The target is the anti-sigma regulatory factor (Ser/Thr protein kinase) of Sinobacterium caligoides.

Target sequence: MSVKLLEEIVDSSAIVAEIGSEYCYVKELFIALNDYLAVHCFLPEQLAKLELCIAEVANNSIRHAYQLQSGQPIWLAAKVEQHRLNIQVIDRGMSLPWWRLSQQLDWEQVQVENPDSWAVDGRGLQIVRDLMDEVSYDSIEGNNIFTMTMRR

Starting minibinder: NKEELKKEFERMRGNLKERLEQLERFVKKYPELVKKSPKSKKVEEAIKEAEELLKKKPSEENIKKMKKEIAKLRKLAIDLIDELEEYLSN

All structures and binding outcomes here are computer predictions, based on how a model rates the interface, and none is measured.

What does Arg74Gln, in the binder's fourth helix, do?

Prediction: Predicted affinity increases, and this candidate becomes the current lead. Arginine forms a salt bridge with target Glu56 and touches Ile127. Glutamine hydrogen-bonds to Glu56, keeps Ile127 and adds the target's Trp107 and Arg123. A shorter, neutral side chain probably suits a site with both an acid and an arginine nearby.

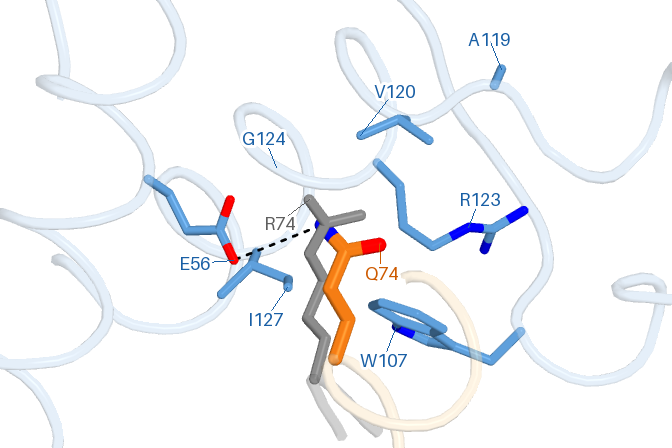
Arg74Gln is shown near target Glu56, Trp107, Arg123 and Ile127, with the old side chain gray, the new one orange and target residues blue. Dashes in these pictures mark polar contacts in a single prediction; the text goes by what most predictions agree on, which may be fewer bonds.

How does Gln74Met/Leu84Met, both in the fourth helix, compare?

Prediction: The candidate is expected to be a weaker binder and is set aside. Met74 keeps glutamine's packing partners but loses the hydrogen bond to target Glu56, while Met84 adds target Pro44 to its Glu45 contact. The missing bond is a plausible cause, though neither mutation is tried alone.

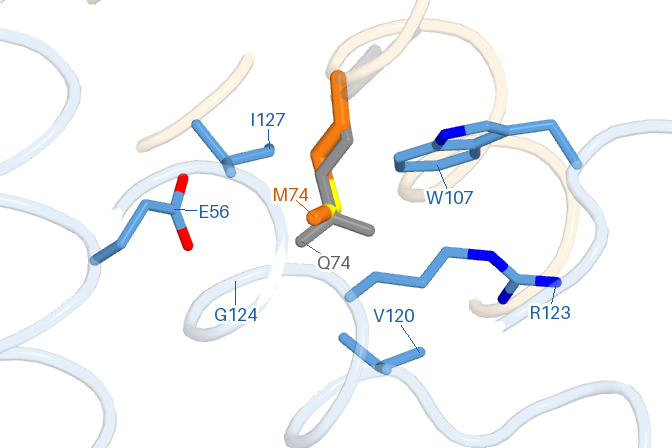
Gln74Met is shown with target Glu56, Trp107, Arg123 and Ile127.

What about Glu18Met/Arg19Tyr in the first helix?

Prediction: The pair is predicted to strengthen binding and joins the current lead. Met18 gives up glutamate's hydrogen bond to target Asn59 but keeps Tyr23 and Val26 and adds Ala55, a largely nonpolar patch suited to methionine. Tyr19 replaces a salt bridge to target Glu56 with packing against it and hydrogen bonds to both Glu56 and Asn59.

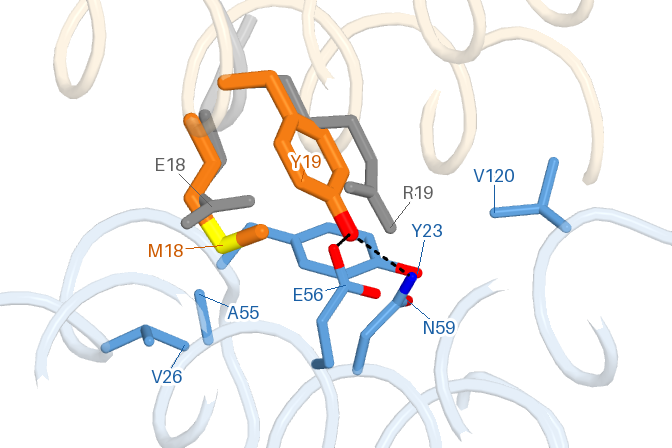
Glu18Met/Arg19Tyr is shown with target Tyr23, Val26, Ala55, Glu56 and Asn59.

What happens with the reversal Met18Glu?

Prediction: Predicted affinity decreases sharply, so Met18 stays. Glutamate regains its hydrogen bond to target Asn59 and still touches Tyr23 and Val26, but loses Ala55. Methionine therefore matters in its own right, probably because holding a charge against this greasy patch costs more than the bond repays.

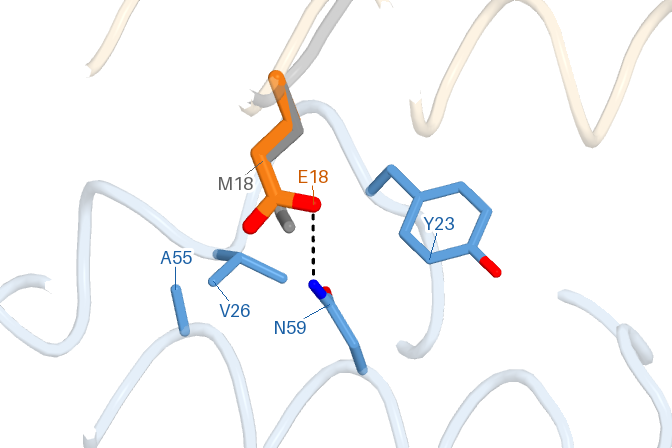
Met18Glu is shown with target Tyr23, Val26, Ala55 and Asn59.

How does Asn15Trp/Gln74Val, spanning the first and fourth helices, fare?

Prediction: It is predicted to be severely damaging and is dropped. In the current lead, Asn15 rests on target Tyr23 and Gln74 bonds to target Glu56. The candidate cannot be placed reliably, so its contacts are unknown. Tryptophan may be too large, and valine cannot make glutamine's bond.

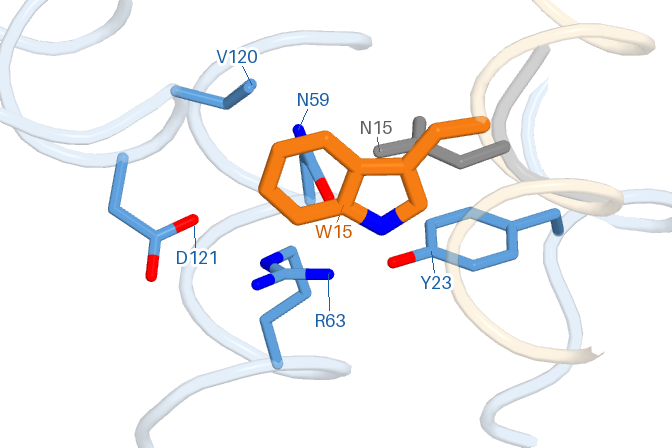
Asn15Trp is overlaid on the earlier design's pose, near target Tyr23, Asn59 and Arg63.

What follows from Met12Glu/Lys42Glu/Lys67Ile, in the first, third and fourth helices?

Prediction: The set is predicted to be tolerated, leaving the current lead as it is. Glu12 turns a glancing contact with target Arg63 into a salt bridge, while binder positions 42 and 67 make no lasting contact before or after. The new charge pair may be too exposed to water to add much.

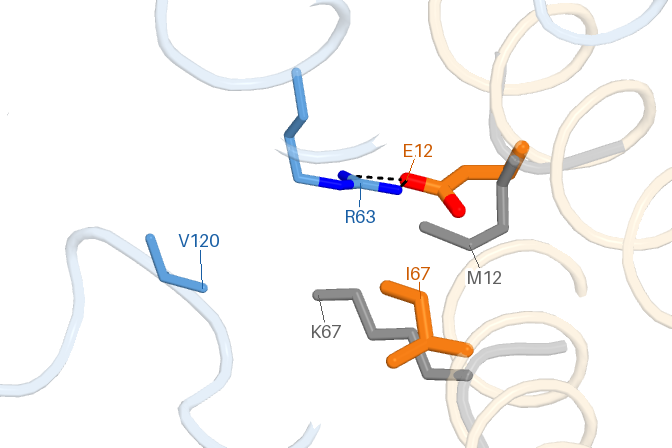
Lys67Ile and Met12Glu are shown with target Arg63 and Val120.

What is the effect of Arg11Tyr/Gln22Trp in the first helix together with Ala71Trp in the fourth?

Prediction: This combination is predicted to weaken binding and is not kept. Tyr11 extends from target Leu68 to Tyr23, Arg63 and Asp121, hydrogen-bonding to the last. Trp22 adds a bond to the backbone of target Ala48, and Trp71 reaches target Trp107 and Val110. However, binder Asn15 loses target Tyr23, Met18 loses Val26, and Tyr19 loses its bond to Asn59. The large rings may shift the first helix out of a better fit.

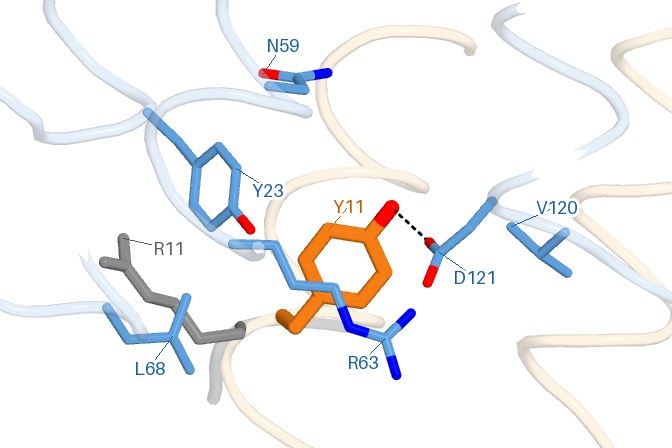
Arg11Tyr is shown with the old binder overlaid on the new pose, near target Tyr23, Arg63, Leu68 and Asp121.

How does Asn15Trp/Tyr19Leu in the first helix compare?

Prediction: A much weaker binder is expected, and the current lead stands. The model finds no dependable binding position. Leucine cannot make tyrosine's hydrogen bonds to target Glu56 and Asn59, and tryptophan may crowd target Tyr23. Both candidates with Trp15 fare badly, but each carries a second mutation that could be responsible.

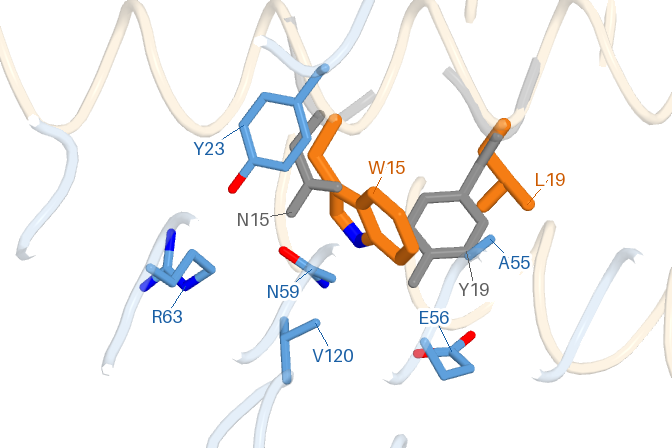
Asn15Trp/Tyr19Leu is overlaid on the earlier design's pose, near target Tyr23, Glu56 and Asn59.

What does Tyr19Ser do by itself?

Prediction: Predicted affinity decreases steeply, so Tyr19 is retained. Serine makes no sustained contact, forfeiting the bonds to target Glu56 and Asn59, and neighboring binder Met18 loses target Tyr23. A hydroxyl alone seems insufficient: the ring probably supplies both reach and packing.

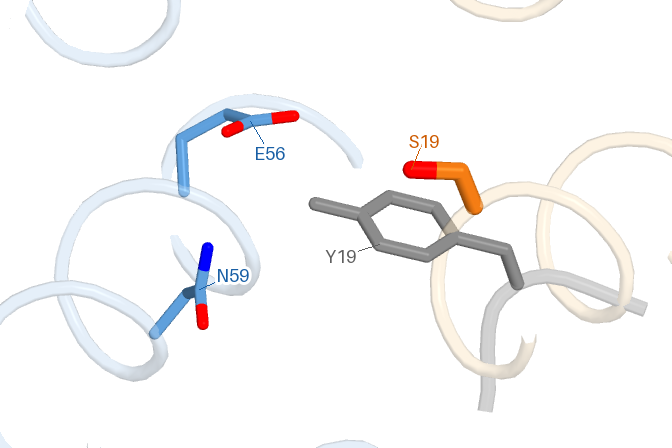
Tyr19Ser is shown with target Glu56 and Asn59.

What about Tyr30Phe, in a binder loop, with Gln74Trp?

Prediction: The pair is predicted to weaken binding greatly and is discarded. No trustworthy complex emerges. Tyr30 only grazes target Pro44 in the current lead, so suspicion falls on the bulky Trp74, which replaces glutamine beside target Glu56, Arg123 and Ile127. That remains an inference, since both change together.

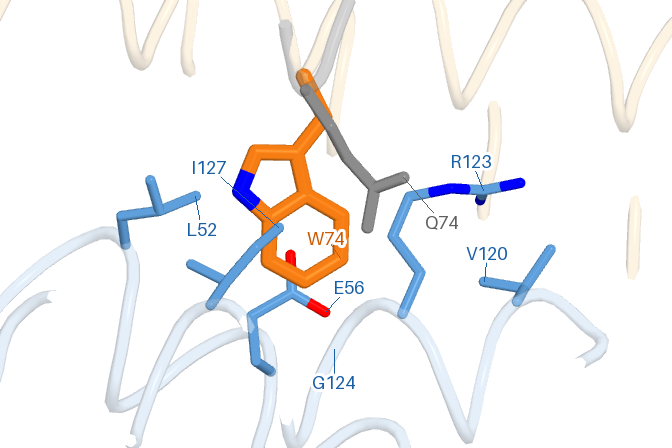
Gln74Trp is overlaid on the earlier design's pose, near target Glu56, Arg123 and Ile127.

How does Lys2Leu/Arg11Asp in the first helix, with Leu88Asn in the fourth, fare?

Prediction: The set is predicted to be advantageous, and all three enter the current lead. Arg11 touches only target Leu68, whereas aspartate also packs against and hydrogen-bonds to Tyr23 and forms a salt bridge with Arg63. Asn88 trades packing on target Pro44 for packing and a hydrogen bond with Glu45. Binder position 2 stays out of contact. Better polar pairing is a likely explanation, though the credit cannot be divided.

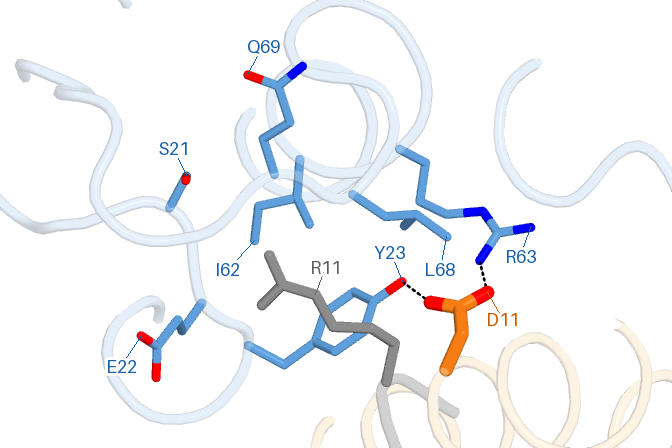
Arg11Asp is shown with target Tyr23, Arg63 and Leu68.

What follows from Phe26Leu/Tyr30Met/Lys64Ser, in the first helix, a loop and the fourth helix?

Prediction: Predicted affinity is essentially unchanged, and the mutations are not adopted. Leu26, like phenylalanine, just brushes target Ala48. Met30 loses target Pro44 and Ser64 loses target Val112. These contacts appear dispensable, although a new salt bridge from binder Lys29 to target Glu51 may compensate.

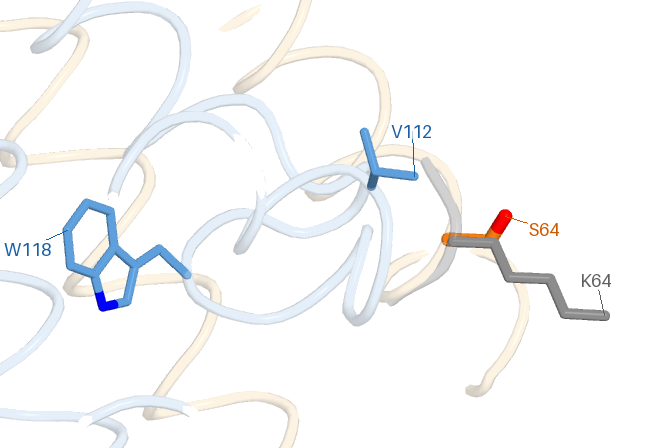
Lys64Ser is shown with target Val112 and Trp118.

What does Glu85Leu/Asn88Tyr, at the end of the fourth helix, do?

Prediction: It is expected to bind about as well as the current lead, which stays. Leu85 keeps target Glu45 but loses the salt bridge to Lys49. Tyr88 exchanges the hydrogen bond to target Glu45 for packing on Pro44. This end of the helix seems to accept either polar pairing or nonpolar contact.

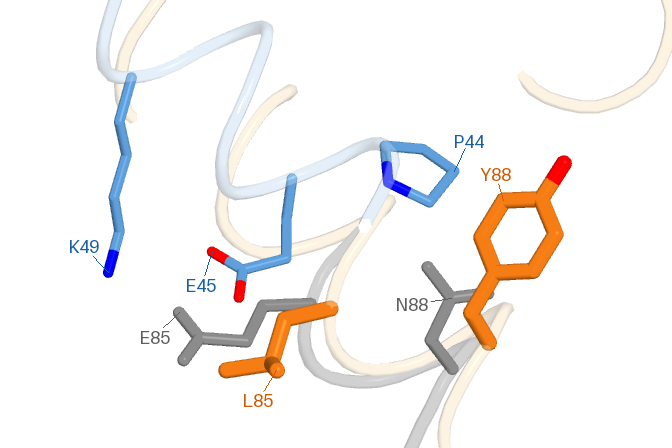
Glu85Leu/Asn88Tyr is shown with target Pro44, Glu45 and Lys49.

What is the effect of Gln22Met in the first helix?

Prediction: The mutation is predicted to be tolerated, without displacing the current lead. Methionine keeps target Leu52 and adds Glu51 and Ala55. Meanwhile binder Met18 loses target Asn59, Gln74 loses Trp107 and Ala77 loses Leu52, so gains and losses may cancel.

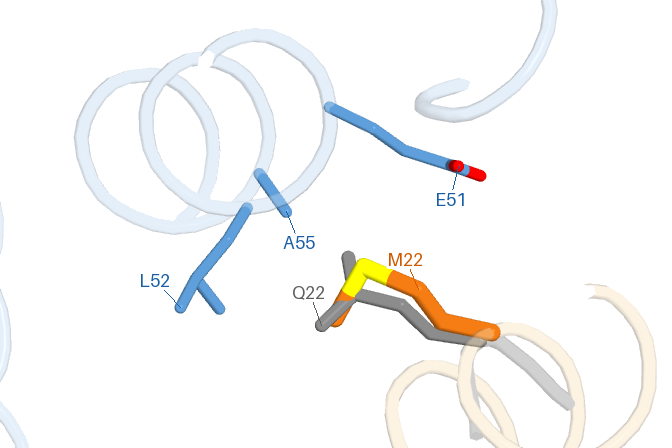
Gln22Met is shown with target Glu51, Leu52 and Ala55.

How does Ile78Tyr/Ile81Phe in the fourth helix compare?

Prediction: Predicted affinity decreases, and both isoleucines remain. Tyr78 keeps target Ile127 but swaps Trp107 for Leu131. Phe81 adds target Glu45 and Leu131 to Ala48, Lys49 and Leu52. Binder Ala77, Leu84 and Glu85 each lose a contact, suggesting that the rings prop the helix away from the target.

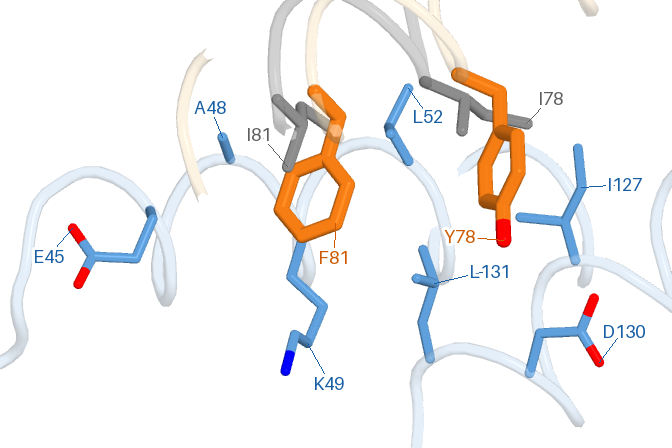
Ile81Phe and Ile78Tyr are shown with target Ala48, Lys49, Leu52, Ile127 and Leu131.

What about Asp11Met/Asn15His in the first helix, with Ile81Met in the fourth?

Prediction: The candidate is expected to be a far weaker binder and is not kept. Met11 lies against target Tyr23, Arg63 and Leu68 but lacks aspartate's hydrogen bond and salt bridge. His15 gains a bond to target Asn59, while binder Met18 loses contact with that residue. Met81 adds target Leu131. Losing Asp11 may matter, but the contacts do not clearly account for so large a drop.

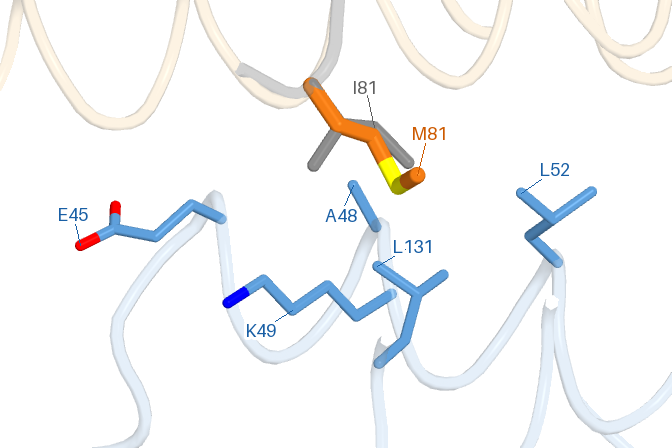
Ile81Met is shown with target Ala48, Lys49, Leu52 and Leu131.

The best design overall carries Lys2Leu/Arg11Asp/Glu18Met/Arg19Tyr/Arg74Gln/Leu88Asn. It has a confidently modelled interface and is expected to be a much stronger binder than the starting design.

Final sequence: NLEELKKEFEDMRGNLKMYLEQLERFVKKYPELVKKSPKSKKVEEAIKEAEELLKKKPSEENIKKMKKEIAKLQKLAIDLIDELEEYNSN

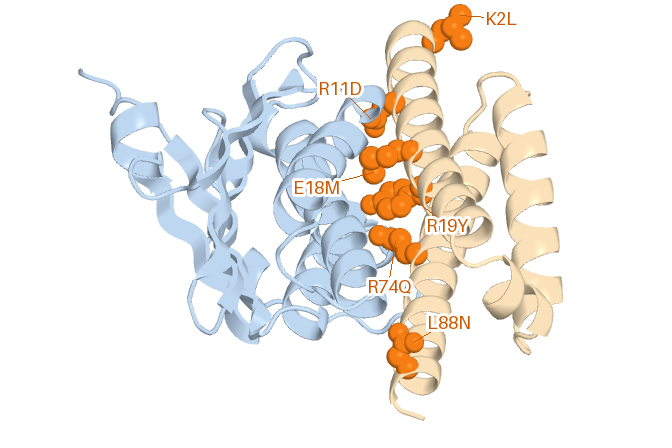
The final complex shows the target in pale blue, the binder in pale orange and side chains that differ from the start as orange spheres.

What does this target want from a binder?

The predictions most clearly favor three binder residues: a nonpolar Met18 against target Tyr23 and Val26, a Tyr19 long enough to hydrogen-bond to target Glu56 and Asn59, and a neutral Gln74 that bonds to Glu56 while packing near Trp107 and Ile127. With support only from combined mutations, they also favor an acidic Asp11 facing target Tyr23 and Arg63, a small Asn15, and isoleucines at 78 and 81 against target Ile127 and Leu52, respectively.

Binder positions 12, 26, 30, 64, 85 and 88 appear more forgiving, and 22 accepts methionine. The predictions argue against glutamate at 18 and serine at 19 and, less directly, against tryptophan at 15 or 74 and aromatic rings at 78 and 81. Extra contacts from larger side chains bring no predicted gain here when neighboring residues lose theirs.